Designing a nanobody against a minor tail protein

A phenylalanine on a helical stretch of the target, a minor tail protein, lies against the starting nanobody's CDR2 loop. Around it the site mixes hydrophobic, polar and charged side chains.

Target sequence: MSTAMAPATVGSILTTVEDLDALPVGTIVLGDPEGTHSYEDNRQLALQKRSDGDSPAYWFPSWDTDIFNAIASDEAVERFHLGPFQVLWLPPAG

Starting nanobody: QVQLQESGGGLVQPGGSLRLSCAASGTDHEIPSMGWYRQAPGKERELVASINYRLIAKYAESVEGRFTISRDNVKNTLYLQMNSLKPEDTAMYYCRDDIFGSWGQGTQVTVSS

Folding the sequences together gives this model.
């Protein structure tokens, strides 16, 4: 068993690729929830995890469902530095 | 704050070419998606082309086949190669960070005989 954090709840602050990958499809998170980049940029960005069922899940800006703007968890954390991420909403359990 | 600076506009004859550049500064992070937009006097600003971090591009129908968008992710620089220019392409051209909505100041392209 890998070392994993407890399951996320609404309000959880997540920082790692593994944490984002573990979230269920449909989850909405807010990047940079404390506005720590607000001195230079307002980089708060709401993202929703989506999948069409036949593809890997990606994070989408809240205003766009086009794969063109889809962001993988590793890109969100490591390339675009969009974190940390606060869970805003979790889909209901099945 | 991301600062976007366009360059490369000018006056050119129909059938001519121009290459626009947009330098992004004020961030150490790569920008997921960027685009070129244009606005002619009295018209709404319209999308010309956009490109994502994976170098997949989209074009307005009016420019497809004539314009090529590209980007250098290392330099955070966006380009628009405009060939076979027509008077209808006359407009102020703007660079944009399509995720966070930052705009450049624009560069004027004028196509006239």
């Amino acid at each position: 068993m890998s070392t994993a954090m407890a399951p996320a709840t609404v309000g959880s602050i997540l920082t790692t690729v593994e944490d984002l990958d573990a979230l269920p499809v449909g989850t909405i998170v807010l990047g940079d929830p404390e506005g720590t980049h607000s001195y230079e940029d307002n980089r708060q960005l709401a993202l929703q995890k989506r999948s069409d069922g036949d593809s890997p899940a990606y994070w989408f800006p809240s205003w766009d469902t086009d794969i063109f703007n889809a962001i993988a968890s590793d890109e969100a954390v490591e390339r675009f530095h969009l974190g940390p991420f606060q869970v805003l909403w979790l889909p209901p359990a099945g | 704050q991301v600062q976007l600076q366009e360059s490369g506009g000018g006056l050119v004859q129909p059938g001519g070419s121009l290459r626009l550049s947009c330098a992004a500064s004020g961030t150490d992070h790569e920008i997921p998606s960027m685009g070129w937009y244009r606005q002619a006097p009295g018209k709404e600003r319209e999308l010309v082309a956009s490109i994502n971090y994976r170098l997949i591009a989209k074009y307005a129908e009016s420019v497809e086949g004539r314009f090529t968008i590209s980007r250098d992710n290392v330099k955070n620089t966006l380009y628009l190669q405009m060939n076979s220019l027509k008077p209808e392409d006359t407009a102020m051209y703007y660079c944009r960070d399509d995720i966070f909505g930052s705009w450049g100041q624009g560069t004027q392209v004028t196509v006239s005989s």

That phenylalanine is F68. Numbering runs sequentially along each chain and follows no antibody scheme. Every structure and binding outcome here is computed, not measured. Each step alters the working design, the best binder so far, and substitutions carry forward only where stated.

1. Binder Y53, in CDR2, rests against target R79 and F80. What does Y53→S do? Prediction: The calculation finds little difference, and Y53 stays. Serine still touches F80, hydrogen-bonds to target E75 and uses its backbone to bond to R79. These polar contacts may make up for the missing ring.

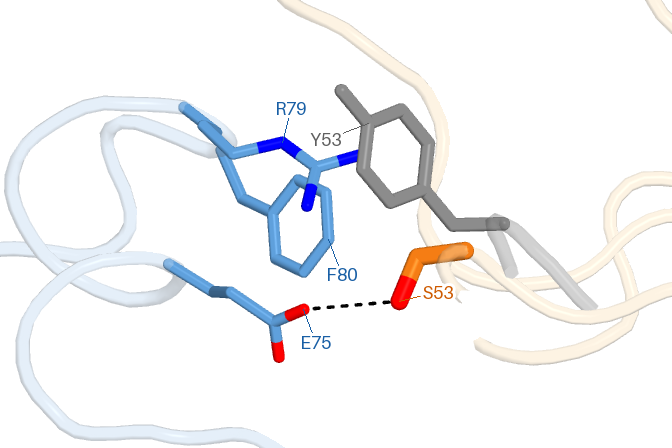
Y53→S, with the old side chain in gray, the new one in orange, and target E75, R79 and F80 in blue. Here and below, any dashes link polar atoms that lie close in one sampled model; some don't hold up in repeat predictions, and the text doesn't count them.

2. Binder G26, in CDR1, has no lasting contact with the target. How does G26→D fare? Prediction: Expected binding is about the same, so glycine remains. The aspartate only grazes target E40 and is probably too peripheral to matter.

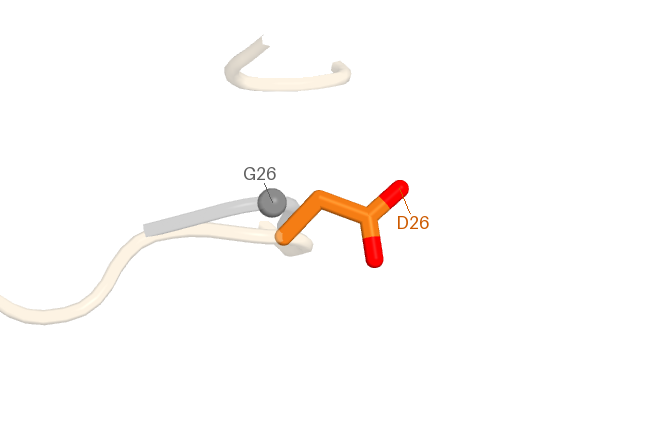
G26→D, with no target residue close enough to be drawn.

3. Binder S50, in CDR2, lies against target F68. What follows from S50→V? Prediction: Neither version is clearly favored, and serine stays. Valine meets the same ring, so extra hydrophobic surface here apparently adds little.

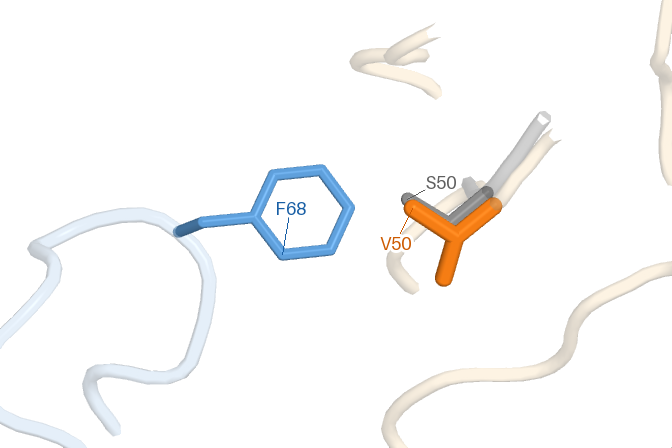
S50→V beside target F68.

4. Binder S33, in CDR1, hydrogen-bonds to target N69. What is the effect of S33→D? Prediction: The variant is expected to be a weaker binder and is dropped. It has no reliable modelled position on the target. A larger, charged group may be hard to accommodate where a small hydroxyl fits.

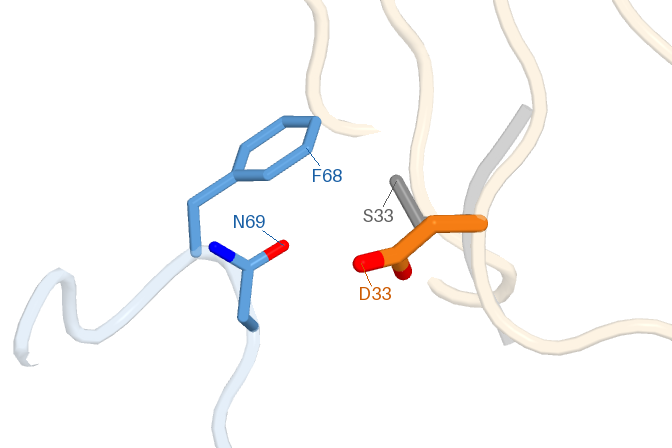
S33→D near target F68 and N69.

5. Binder N52, in CDR2, touches target F68 and hydrogen-bonds to its backbone. What happens with N52→K? Prediction: The calculation strongly disfavors it, and N52 stays. No dependable complex emerges, but a long, charged lysine seems unlikely to reproduce the short amide's fit to the backbone.

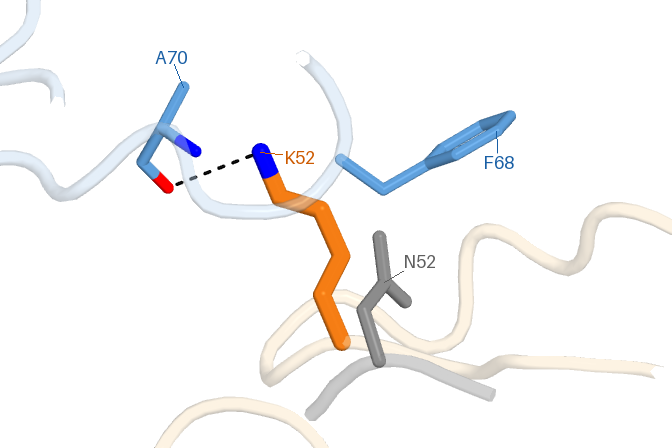
N52→K near target F68 and A70.

6. Binder I56, in CDR2, contacts target F68, while binder F100, in CDR3, contacts target R43, L45 and L82. What do I56→E and F100→Y do together? Prediction: A stronger binder is expected, and both substitutions enter the working design. E56 only brushes F68. Y100 lies against target S38, Y39 and L45, and its backbone bonds to target N42. Binder L4 and D97 also reach Y39, although binder R54 loses its salt bridge to target E75. New packing around the target's Y39 loop may explain the gain, but neither substitution can be credited alone.

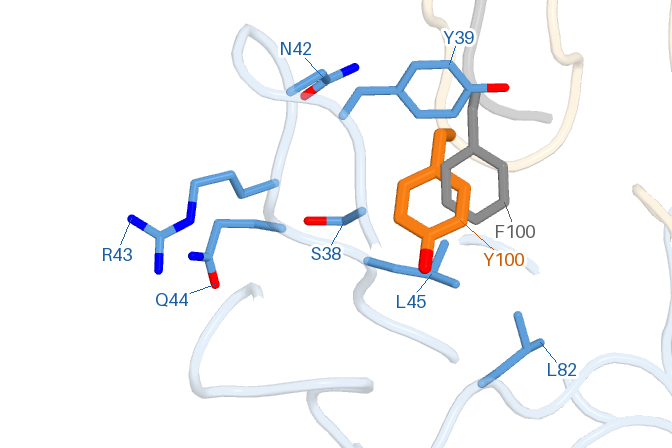
F100→Y among target S38, Y39, N42, R43, L45 and L82.

7. Binder Y100 now sits against target S38, Y39 and L45. How does Y100→S compare? Prediction: Expected binding is far weaker, so tyrosine is retained. The variant cannot be placed with confidence. Serine keeps a hydroxyl but lacks the ring shared by tyrosine and phenylalanine, suggesting that this position needs a broad packing surface.

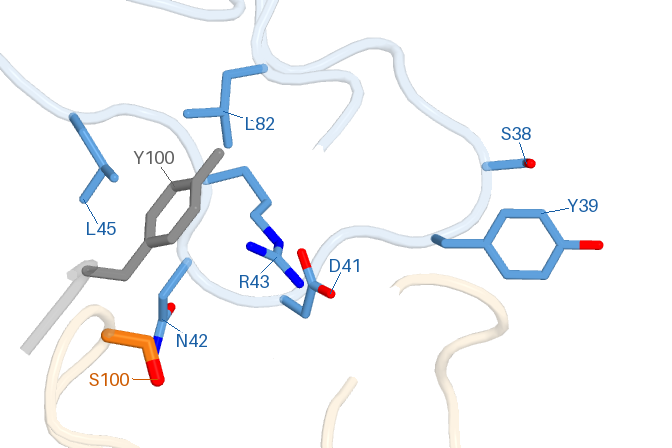
Y100→S near target S38, Y39, N42, R43 and L45.

8. Binder E30, in CDR1, touches target R79 and F80 and forms a salt bridge with R79. What comes of E30→Q? Prediction: The two designs are roughly level in the calculation, and E30 stays. Glutamine preserves the packing without the salt bridge, so the charge seems to contribute little.

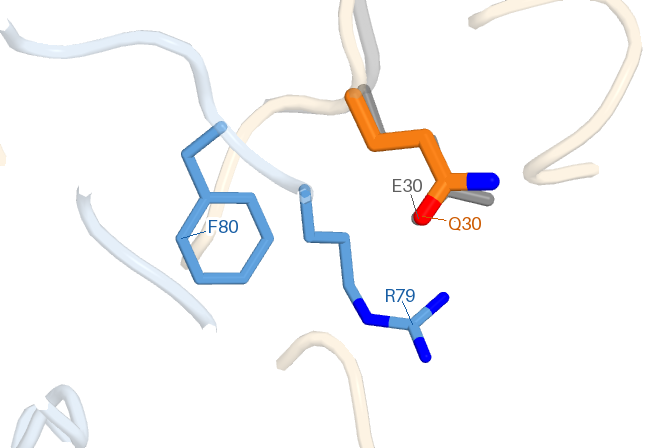
E30→Q beside target R79 and F80.

9. In the working design, binder Y53 contacts target E75, R79 and F80 and hydrogen-bonds to E75. What does Y53→L do? Prediction: Leucine is heavily disfavored by the calculation and is discarded, with no trustworthy structure to inspect. Tyrosine and serine can both offer E75 a hydroxyl, so a purely hydrophobic side chain may suit this charged spot poorly. Serine, however, was tried in an earlier design.

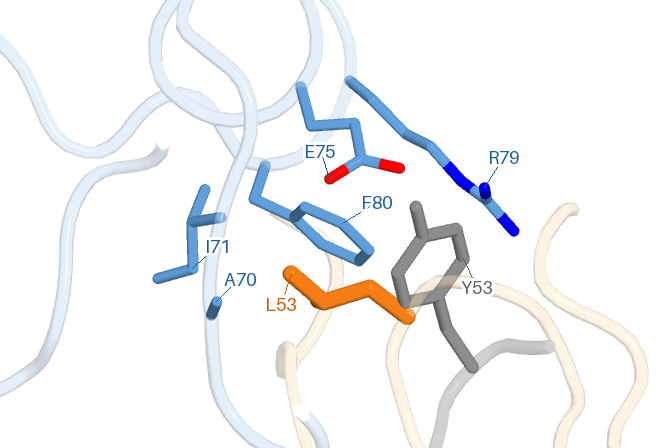
Y53→L among target I71, E75, R79 and F80.

10. Binder P32, in CDR1, rests on target I71 and F80, and binder D98, in CDR3, skims target W63 and N69. How does P32→Y with D98→L fare? Prediction: This is expected to be a much weaker binder, and neither substitution is kept. Its placement is uncertain. Tyrosine might crowd the interface or leucine might disturb CDR3, and this step cannot separate the two.

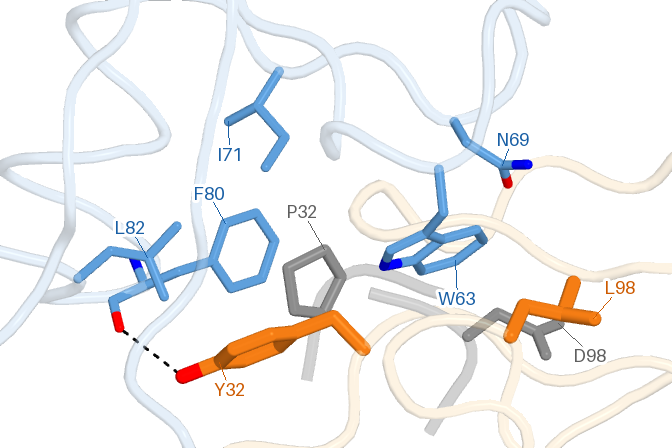
P32→Y and D98→L near target W63, N69, I71 and F80.

11. Binder I99, in CDR3, contacts target L45, P61, N69 and I71, and its backbone bonds to target W63. What follows from I99→L? Prediction: The calculation disfavors it, leaving I99 in place. Leucine keeps L45 and P61 and reaches target L82, but loses the other contacts, while binder Y100 parts from L45. The two side chains are isomers, so the position of the branch probably matters.

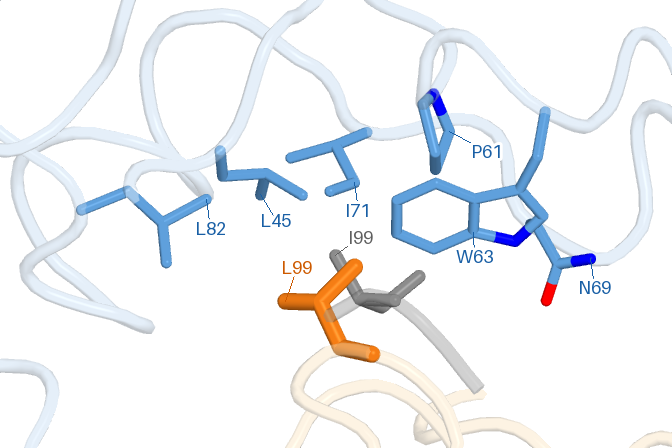
I99→L among target L45, P61, W63, N69, I71 and L82.

12. Binder P32 still rests on target I71 and F80. What is the effect of P32→I? Prediction: Isoleucine is favored by the calculation and joins the working design. It keeps both contacts and adds target N69. Binder Y53 gains contact with I71 and binder I99 with target W63, while binder L4 and D97 leave target Y39. A branched aliphatic side chain may fill this hydrophobic patch better than proline.

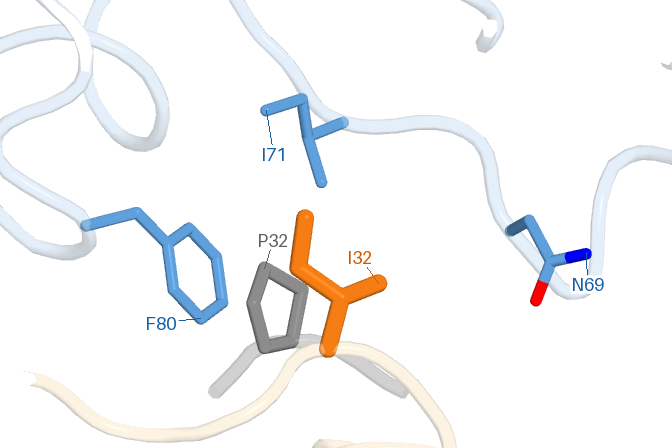
P32→I beside target N69, I71 and F80.

13. Binder K58, in CDR2, forms a salt bridge with target D66 and lies along target F68. What happens with K58→T? Prediction: A far weaker binder is expected, so lysine stays. Threonine still touches F68 but cannot pair charges with D66, which points to the salt bridge as the important loss.

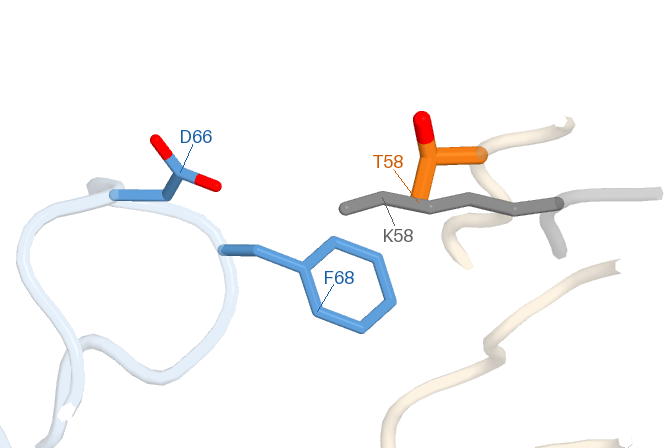
K58→T beside target D66 and F68.

14. Binder I32 contacts target N69, I71 and F80. How does I32→Y compare? Prediction: It is strongly disfavored by the calculation, and I32 remains. Tyrosine still meets I71 and F80 and hydrogen-bonds to the backbone of N69, so the contacts do not explain the drop. The ring may simply be too bulky.

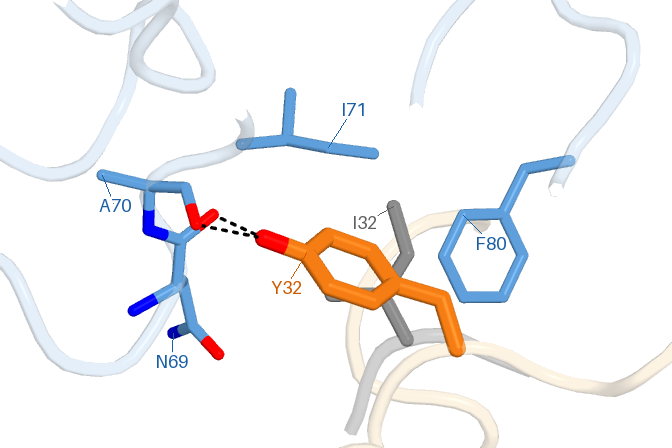
I32→Y among target N69, A70, I71 and F80.

15. Binder E30 pairs with target R79 and touches target F80. Binder Y53 contacts both, along with target I71 and E75, and hydrogen-bonds to E75. What do E30→P and Y53→L do together? Prediction: Expected binding falls sharply, no reliable complex emerges, and both are dropped. Step 9 suggests that leucine could be enough to cause this, leaving the effect of proline unknown.

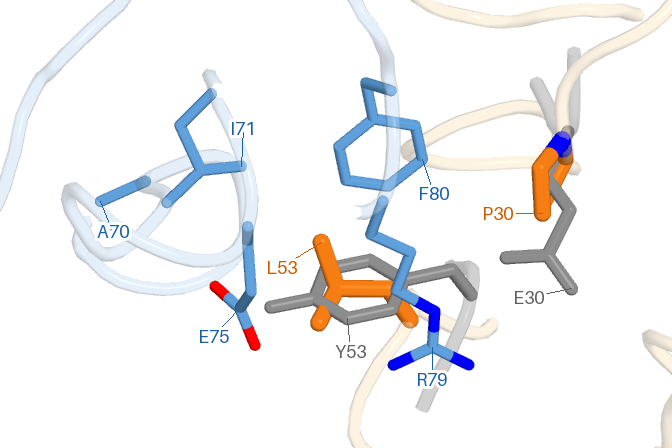
E30→P and Y53→L near target I71, E75, R79 and F80.

16. Binder H29, in CDR1, touches target Y39 and H81. What comes of H29→E? Prediction: The variant is expected to be a stronger binder and becomes the working design. Glutamate lies against H81 and hydrogen-bonds to it. That bond plausibly outweighs the contacts lost, including those of binder I32 with target N69 and of the binder's Y100 backbone with target R43.

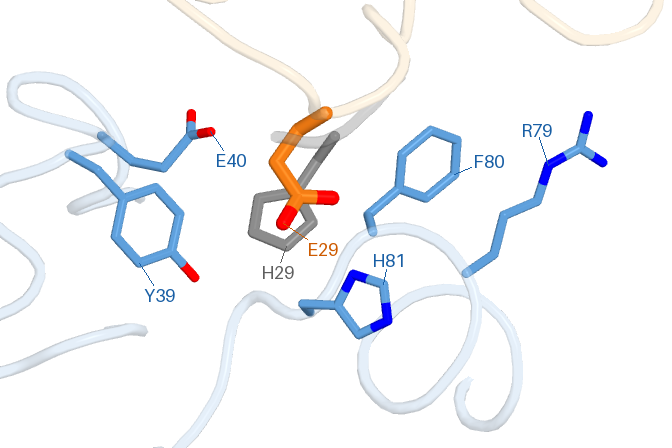
H29→E near target Y39, E40, F80 and H81.

17. Binder D28, in CDR1, sits near the like charge of target E40, and binder S33 hydrogen-bonds to target N69. How does D28→L with S33→D fare? Prediction: The calculation strongly disfavors the pair, and neither is adopted. L28 makes no lasting contact. D33 still bonds to N69 and presses against it and target F68, but binder E29 loses target H81 and binder E30 loses its salt bridge. Step 4 makes aspartate a likely contributor, though L28 may also unsettle the loop.

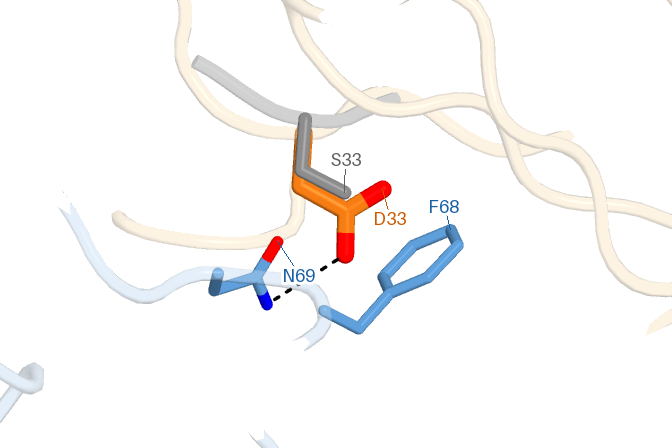
S33→D beside target F68 and N69.

The best design is the one from step 16, carrying H29→E, P32→I, I56→E and F100→Y. It is expected to be a much stronger binder than the starting nanobody, and its interface is modelled with confidence.

Final nanobody: QVQLQESGGGLVQPGGSLRLSCAASGTDEEIISMGWYRQAPGKERELVASINYRLEAKYAESVEGRFTISRDNVKNTLYLQMNSLKPEDTAMYYCRDDIYGSWGQGTQVTVSS

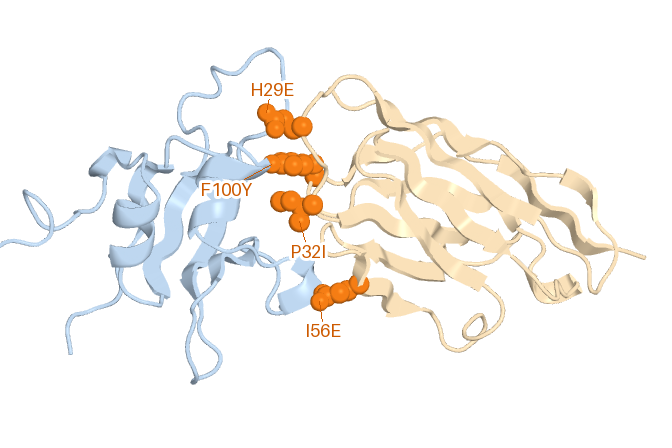
The final complex, with the target in pale blue, the binder in pale orange, and side chains that differ from the start as orange spheres.

Around target F68, the predictions favor a CDR2 with a short amide at binder position 52 to bond to the target backbone and a lysine at 58 to pair with target D66. Nearby, they favor a small, neutral serine at 33 facing target N69. Against target I71 and F80, they prefer isoleucine at binder position 32, accompanied by a hydroxyl-bearing residue at 53 for target E75 and a glutamate at 29 for target H81. In CDR3, they favor isoleucine at 99 and an aromatic ring at 100, both covering target L45.

The binder tolerates aspartate at 26, glutamine at 30 and valine at 50 with no clear predicted gain, and the separate value of glutamate at 56 is unknown. The substitutions the predictions advise against are tyrosine at 32, aspartate at 33, lysine at 52, leucine at 53 or 99, threonine at 58 and serine at 100.